Designing a nanobody against ribonuclease P protein

The target is the protein component of ribonuclease P from Gammaproteobacteria.

Target sequence: MVSFSFPRQRRLLSAGDFRHVFDQACYKAYCPGLLLLAAPSQTEETRLGFVIGKKHVRLAVNRNRIKRVVRDSFRHHQHDLPPLDIIVLAVKGAANIDTQQLHGQLDKAWRQLCRKAQTKSHQDGQAPKTRNRAAKHQA

Starting nanobody, numbered sequentially rather than by an antibody scheme: EVQLVESGGGLVQTGDSLRLSCAASGSDVSLNNAAWFRQAPGKQRELVARVINEGTITYADFAKVRFTISRDTAKQTVYLQMSSLRPEDTAVYYCAVWQSSKWYWGQGTQVTVSS

Structure prediction before any mutation:
């Protein structure tokens, strides 16, 4: 049951929700064919909305497929993101999106948004108070 | 661990002002993503105001004109200045900080605005 629970609390639903993001966007991330615009969430949760038009992706089945991949990726990252309102926009190249590659590209984009929206640039396990050179071979 | 304690709530008349304070404590507390939320009886908790990073602020529509969020990072305190209070502002007000991939919440302070 790979059901995607994408409850209403996780969605941008009203025109006002989308307008807030367009007016207040302060973080961006890119994938080939997609732009992720983010503003501070107006709720306690990160929310997701789509603007994927016929101009960029002609067939509805393809638009829906992109949305499904993005939703699935979001579900796995939503708890790591600071609360943001995010619009995923189709841009030039969206018709050529390879959905197998899209998962990896989205993983990078969510991490990029996370870094831009946090005061701490640290991920799990990184302690700002100490650094042990022997424990960080790749640094 | 982050701990938050709100104060400044109370019973006031329509048109009054109140200033809420939220004292944050903990060895790693950061106010870079701080907010006030409120919850009226029988309603869902809703954002009032939020400040992030260098001072980017978002207000709920009802709060844009009448409320001001601020923070004093030296005192580890977040404030909500509320002006022109109305009966519909009656609610429990919660301070919240986003840190370590979750919201930390205070216990809330009651604000009651009589007509």
């Amino acid at each position: 049951m790979v059901s995607f629970s994408f409850p209403r609390q996780r969605r941008l639903l009203s025109a006002g929700d989308f307008r807030h993001v367009f007016d207040q966007a302060c973080y961006k991330a890119y994938c080939p064919g997609l732009l992720l615009l983010a503003a501070p969430s107006q709720t306690e949760e990160t929310r997701l909305g789509f603007v994927i038009g016929k101009k960029h992706v002609r067939l509805a089945v393809n638009r829906n497929r992109i949305k499904r991949v993005v939703r699935d990726s979001f579900r796995h990252h939503q708890h790591d993101l600071p609360p943001l309102d995010i619009i995923v926009l189709a841009v030039k190249g969206a018709a050529n999106i390879d959905t197998q590659q899209l998962h990896g590209q989205l993983d990078k984009a969510w991490r990029q948004l996370c870094r831009k929206a946090q005061t701490k640039s640290h991920q799990d396990g990184q302690a700002p108070k100490t650094r042990n050179r022997a424990a960080k071979h790749q640094a | 661990e982050v701990q938050l304690v709100e104060s400044g709530g109370g019973l006031v008349q329509t048109g009054d002002s109140l200033r809420l304070s939220c004292a944050a404590s903990g060895s790693d507390v950061s106010l870079n993503n701080a907010a006030w939320f409120r919850q009226a009886p029988g309603k869902q908790r809703e954002l009032v105001a939020r400040v992030i990073n260098e001072g980017t602020i978002t207000y709920a529509d009802f709060a844009k004109v009448r409320f001001t969020i601020s923070r004093d990072t030296a005192k580890q305190t977040v404030y909500l200045q509320m002006s022109s209070l109305r009966p519909e502002d009656t609610a429990v007000y919660y301070c919240a900080v986003w840190q370590s991939s979750k919201w930390y919440w205070g216990q809330g302070t009651q604000v009651t605005v009589s007509s």

All structures here, and all verdicts on whether a mutation helps, harms or preserves binding, are computed rather than measured.

1. The first variant carries N33I and S101Y, and is predicted to bind far more weakly than the starting design. Originally, N33 in CDR1 only grazes the target's P82 and P83, and S101 in CDR3 grazes its H79. The variant cannot be placed reliably on the target. Both new side chains are bulkier and more hydrophobic, so light contact may not mean spare room.

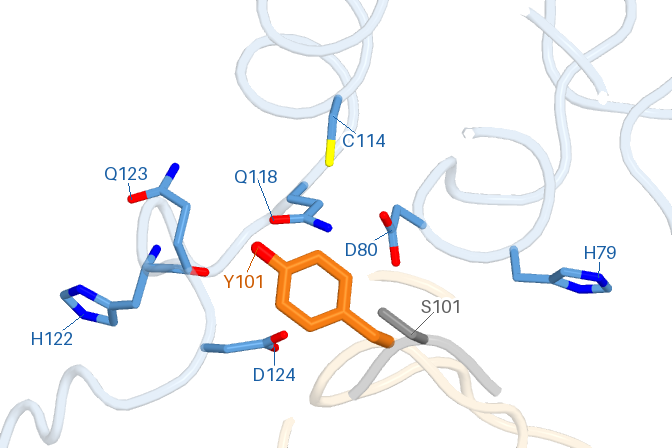
S101Y overlaid on the earlier pose near target H79, D80 and Q118, with the old side chain gray, the new one orange and the target blue. The close-ups each come from a single predicted structure, whose polar contacts are dashed; the discussion ignores those that don't recur across predictions.

2. With I52V and W98R, the modelled interface deteriorates sharply. In the starting design, I52 in CDR2 rests against target Y27 and P40, while W98 in CDR3 lies over target P82 and P83. No dependable pose emerges for the variant. Valine offers less nonpolar surface, and arginine puts a charge where an aromatic ring met prolines; either could be costly.

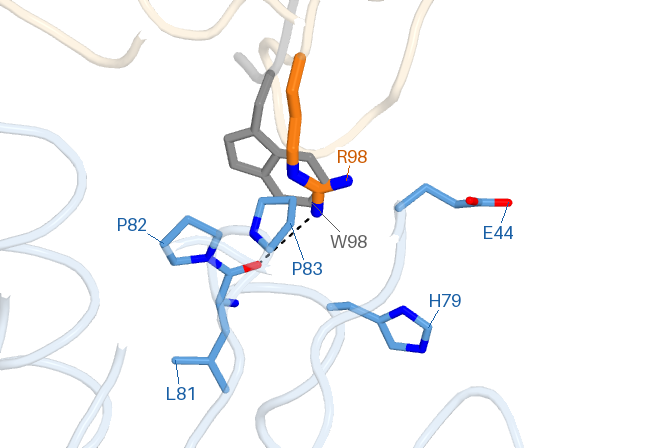
W98R beside target L81, P82 and P83.

3. R50I and T58V, both in CDR2, are strongly disfavored by the calculation. R50 contacts target P40 and P83 and hydrogen-bonds to the P83 backbone, while T58 just brushes target H20, P40 and Q42. The variant's placement is uncertain. An isoleucine side chain cannot supply that hydrogen bond, a plausible cause, though valine may contribute.

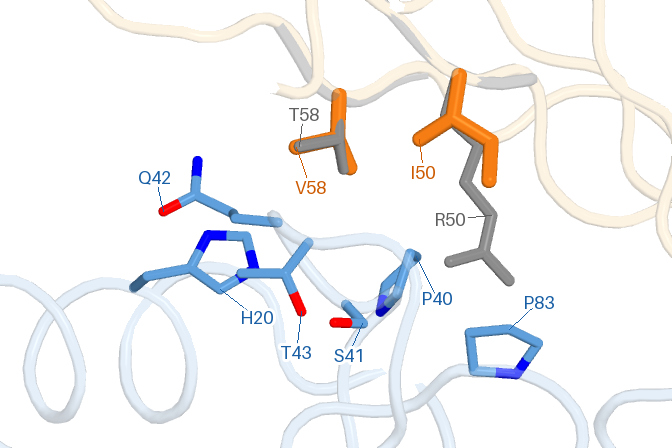
T58V and R50I overlaid on the earlier pose near target H20, P40, Q42 and P83.

4. N32K with T58L raises predicted affinity, and this variant becomes the running best. L58 settles against target H20, P40 and Q42, which threonine hardly reached. In CDR1, K32 only skims target Q118 and T119, whereas asparagine leaned on T119. The pose shifts, and binder N53 gains a hydrogen bond to the target's A117 backbone. Leucine's longer reach is the likelier benefit, but the mutations are not separated.

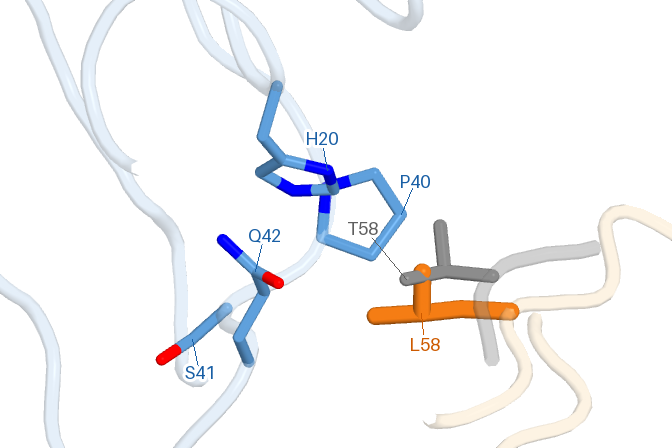
T58L beside target H20, P40, S41 and Q42.

5. Adding R50Y and I52L makes the modelled interaction stronger, and both are carried forward. In the running best, R50 hydrogen-bonds to the backbone of target S41 and P83. Tyrosine keeps the P83 bond and lies against P40 and P83, as suits an aromatic ring among prolines. L52 extends isoleucine's contact with target P40 to Y27 and L84. Binder K32, N33 and N53 also gain contact with target Q118, P82 and A117, respectively.

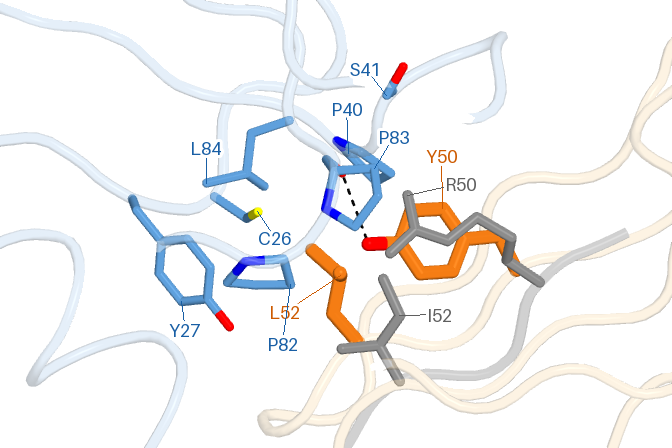
R50Y and I52L among target Y27, P40, P83 and L84.

6. Predicted affinity falls steeply with N53R and S101G. In the running best, N53 in CDR2 sits against target A117, and S101 both touches target H79 and hydrogen-bonds to its backbone. The variant finds no trustworthy pose. Arginine may be too large or too positive beside target K116 and K120, while glycine removes serine's hydroxyl and may loosen CDR3.

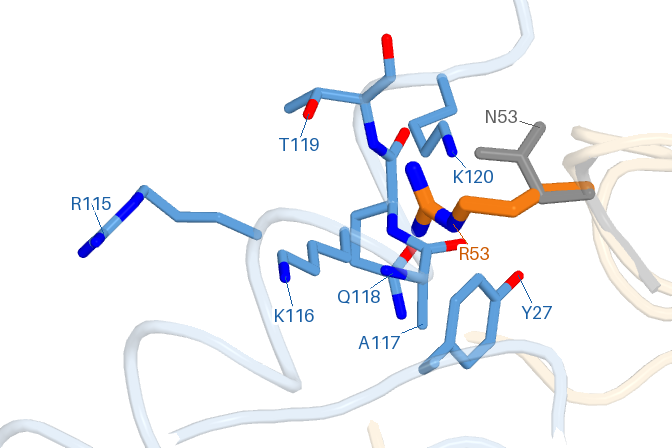
N53R overlaid on the earlier pose near target K116, A117 and K120.

7. The variant with W98F and S101T is predicted to bind much more weakly. W98 covers target L81, P82 and P83 and hydrogen-bonds to the L81 backbone; S101 holds H79. The modelling cannot settle on a complex for the variant. Both changes look conservative, but phenylalanine lacks tryptophan's area and ring NH, and threonine's extra methyl may crowd its site.

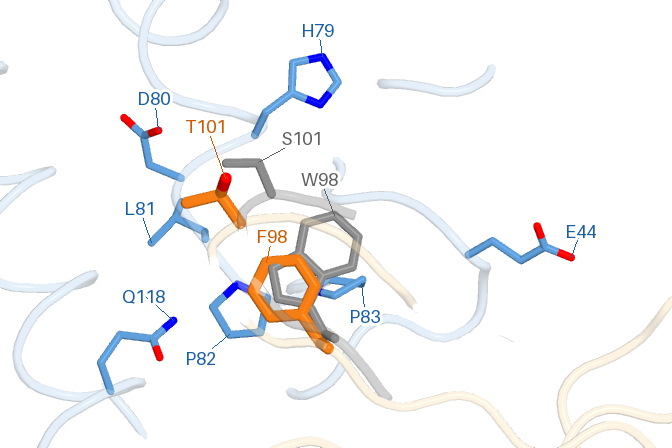
W98F and S101T overlaid on the earlier pose near target H79, L81, P82 and P83.

8. N53G and E54D are favored by the calculation, giving a new running best. Previously, N53 touched target A117 and E54 touched target Y27. Now G53 and D54 both form backbone-to-backbone hydrogen bonds with A117, and D54 hydrogen-bonds to Y27 while contacting Y27, A117 and T119. The smaller residues plausibly let CDR2 approach more closely.

As the pose shifts, binder N33 gains a hydrogen bond to target Q118. Binder T56 gains one to Y27 but leaves C26 and P40, and L52 trades target L84 for P82.

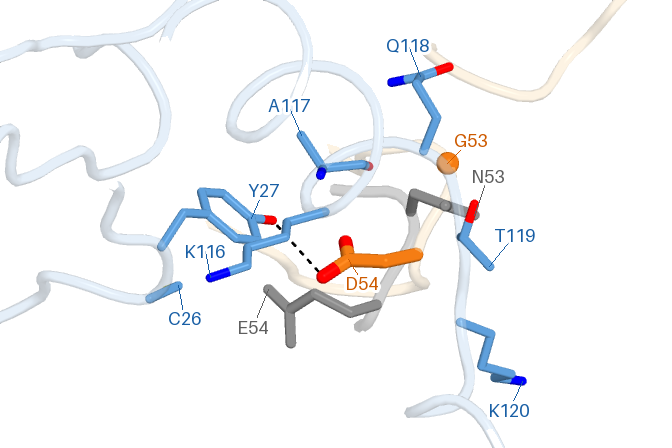
E54D and N53G beside target Y27, A117 and T119.

9. With N33F and W103K, the modelled interaction gets far weaker. Before mutation, N33 hydrogen-bonds to target Q118, while W103 in CDR3 lies against target E44 and P83 and bonds to the E44 backbone. The variant has no reliable placement. Phenylalanine cannot replace asparagine's bond, and lysine, although opposite in charge to E44, lacks tryptophan's broad face.

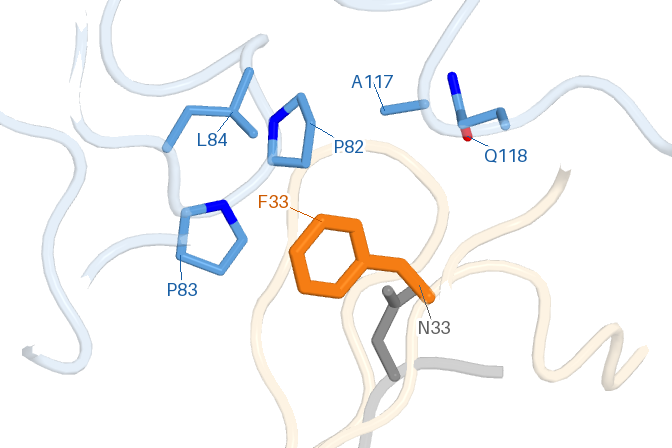
N33F near target P82, P83 and Q118.

10. Y50F and L52E greatly lower predicted affinity. Y50 contacts target P40 and P83 and bonds to the P83 backbone, and L52 sits against P40 and P82. The resulting complex is too uncertain to interpret. Losing tyrosine's hydroxyl probably removes that bond, and glutamate would bring a charge into a nonpolar patch.

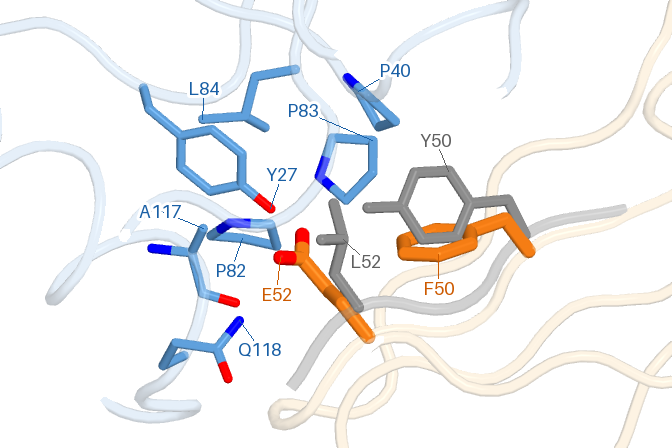
L52E and Y50F overlaid on the earlier pose near target P40, P82 and P83.

11. The calculation strongly disfavors G53H with T56M. H53 replaces glycine's backbone bond to target A117 with hydrogen bonds to Y27 and the K116 backbone, and touches K116, A117, Q118 and K120. M56, in CDR2, gives up threonine's bond to Y27 for contact with target C26 and N132. The pose moves, breaking the binder-to-target links N33–Q118, L52–P82 and the D54–A117 backbone bond. The new contacts apparently do not repay those losses.

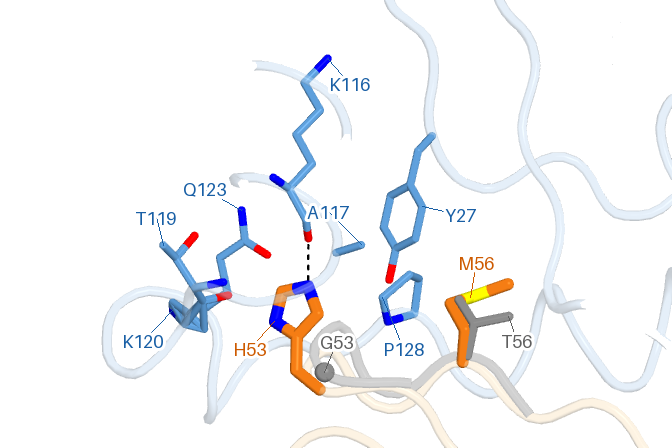
G53H and T56M near target Y27, K116, A117 and K120, with the earlier binder overlaid on the new pose.

12. Y50R and T56I make the modelled interface deteriorate markedly. R50 keeps the bond to the target's P83 backbone but loses tyrosine's contact with P40. I56 touches target C26 and Y27 without threonine's hydrogen bond. The pose shifts, and the same three links break as in variant 11. Both variants remove the hydroxyl at binder position 56, suggesting that its bond to Y27 helps position CDR2.

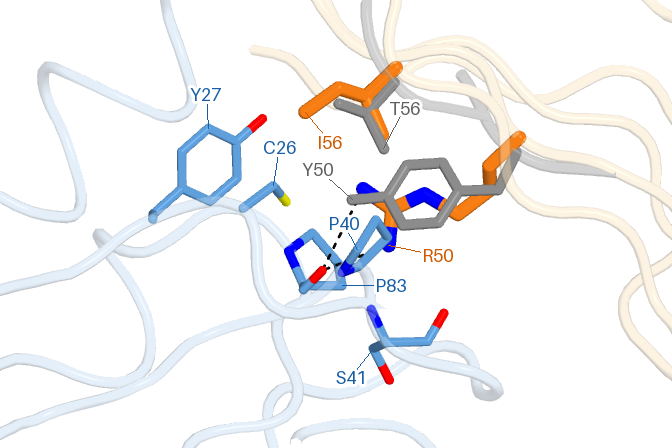
Y50R and T56I near target C26, Y27, P40 and P83, with the earlier binder overlaid on the new pose.

13. For D54M with W103K, predicted binding is far weaker. D54 ties CDR2 to target Y27, A117 and T119, and W103 spans target E44 and P83. No credible pose is found once they change. Methionine lacks aspartate's compact, polar head. W103K also appeared in variant 9, which makes it suspect, although it is never tested alone.

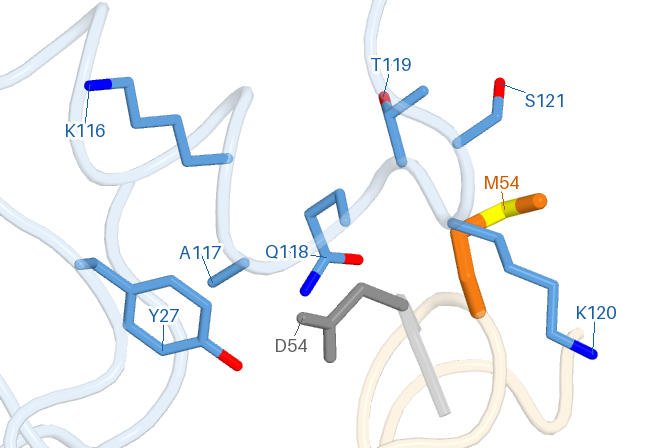
D54M overlaid on the earlier pose near target Y27, A117 and T119.

14. N33L and W98H bring a large fall in predicted affinity. They replace the hydrogen-bond partner of target Q118 and the ring covering target L81, P82 and P83, and the variant's position remains unresolved. Leucine resembles asparagine in shape but its side chain cannot hydrogen-bond, while histidine offers a smaller, more polar ring than tryptophan.

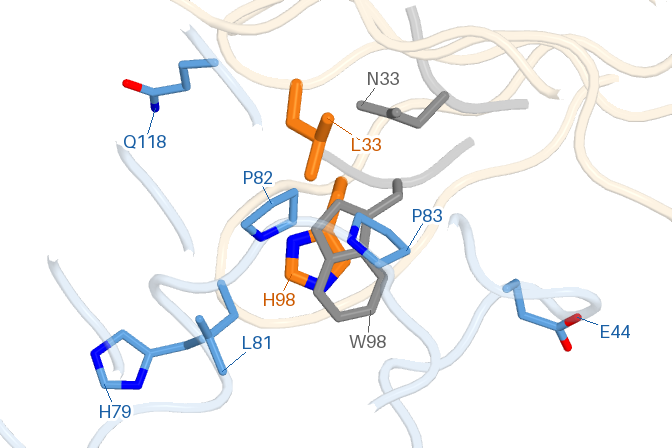
W98H and N33L near target L81, P82, P83 and Q118.

15. Restoring two starting residues through D54E and L58T weakens the modelled interaction. E54 leaves target Y27 and A117 and reaches along T119, K120 and S121. T58 keeps target P40 and hydrogen-bonds to Q42, but loses H20. Binder Y50 gains contact with target S41, and T56 with C26 and P40, yet G53 loses its bond to A117 and S101 its close fit against H79. Glutamate's extra methylene may push CDR2 out of register, though the loss of leucine could also matter.

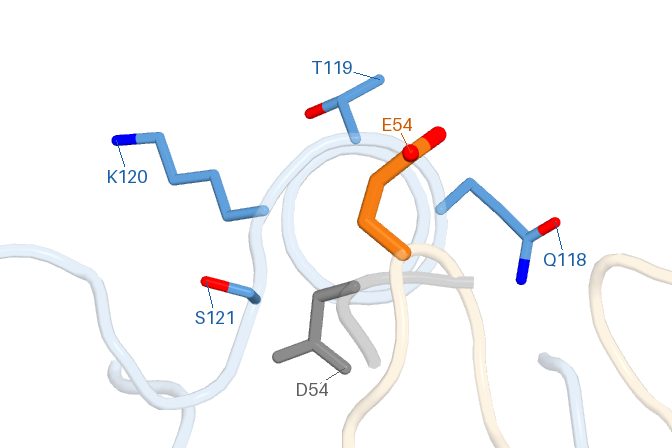
D54E beside target T119, K120 and S121, with the earlier binder overlaid on the new pose.

16. The variant carrying G53F and L58I is heavily disfavored by the calculation. G53 meets target A117 backbone to backbone, and L58 rests on target H20, P40 and Q42. The variant cannot be positioned with confidence. A phenyl ring probably obstructs the close approach to A117, and isoleucine, branching nearer the backbone, may fit less well than leucine.

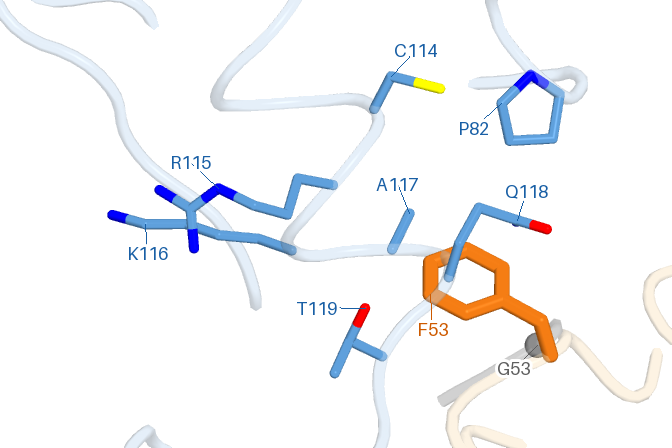
G53F overlaid on the earlier pose near target K116, A117 and Q118.

17. With N33D and Y50K, the nanobody is predicted to bind far more weakly. N33 had bonded to target Q118, and Y50 had engaged target P40 and P83; the variant yields no dependable complex. Aspartate exchanges a hydrogen-bond donor for a negative charge, while lysine substitutes a flexible, charged chain for the ring against the prolines.

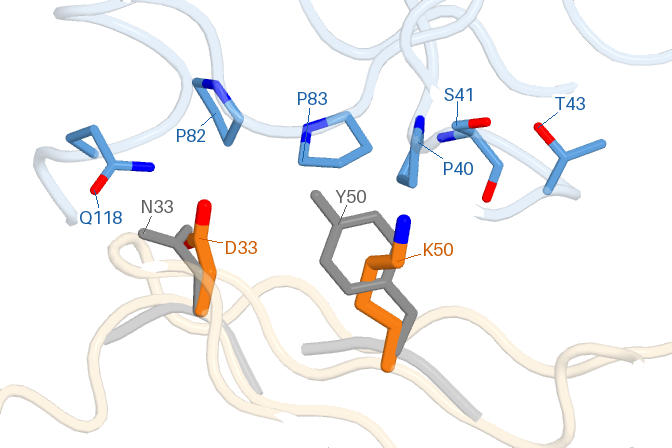
Y50K and N33D overlaid on the earlier pose near target P40, P83 and Q118.

18. D54T and T56S make the modelled interaction much weaker. Both new residues still hydrogen-bond to target Y27, and T54 still touches Y27 and A117. However, it loses aspartate's backbone bond to A117 and its contact with T119. Those losses, or the missing charge, may matter, but the contacts do not fully explain so large a drop.

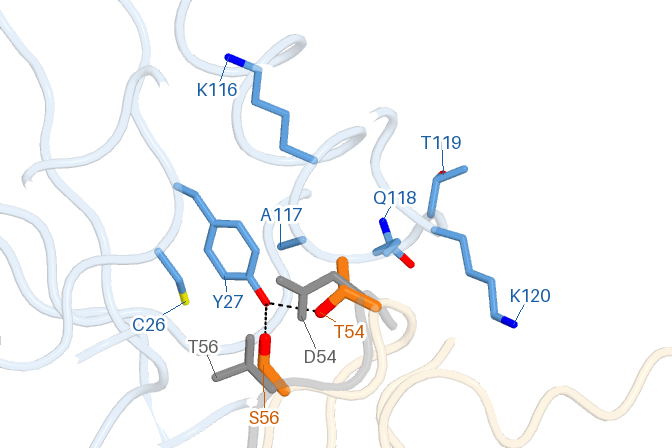
D54T and T56S beside target Y27, A117 and T119.

The overall best is variant 8, carrying N32K, R50Y, I52L, N53G, E54D and T58L. It is predicted to bind far more tightly than the start, and its interface is modelled with confidence.

Final sequence: EVQLVESGGGLVQTGDSLRLSCAASGSDVSLKNAAWFRQAPGKQRELVAYVLGDGTILYADFAKVRFTISRDTAKQTVYLQMSSLRPEDTAVYYCAVWQSSKWYWGQGTQVTVSS

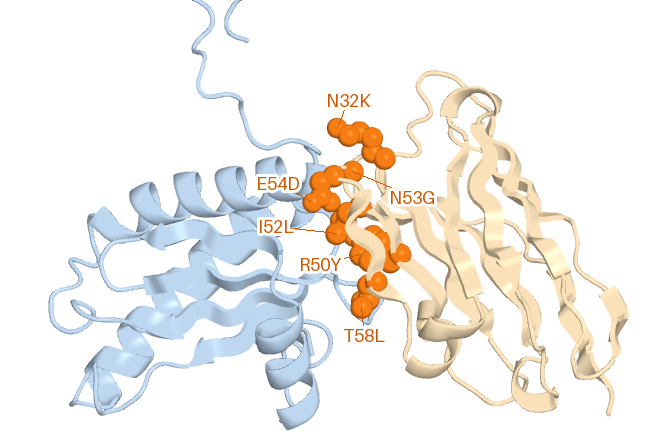
The final complex, with the target pale blue, the binder pale orange and the side chains that differ from the start as orange spheres.

Because mutations came in pairs, individual preferences remain inferences. The predictions favor covering the target's P40 and L81–P83 with aromatic and aliphatic side chains: binder Y50, L52 and W98, with L58 extending toward target H20 and Q42. Tyrosine suits position 50 by combining a ring with a hydrogen bond to the P83 backbone.

Near target Y27 and A117–T119, they favor compact residues and well-placed hydrogen bonds. Binder G53 and D54 meet the A117 backbone, D54 and T56 bond to Y27, and N33 and K32 engage Q118. Elsewhere, binder S101 holds target H79, while W103 and the framework residues F37, R45 and W105 surround target E44, with R45 forming a salt bridge. Framework L47 rests against target Q42.

The calculations argue against bulk at binder position 53, nonpolar replacements at 33 and 56, charge against the prolines, and replacing W98, S101 or W103. Even similar-looking substitutions deserve caution, since the modelled fit appears sensitive to side-chain length and branching.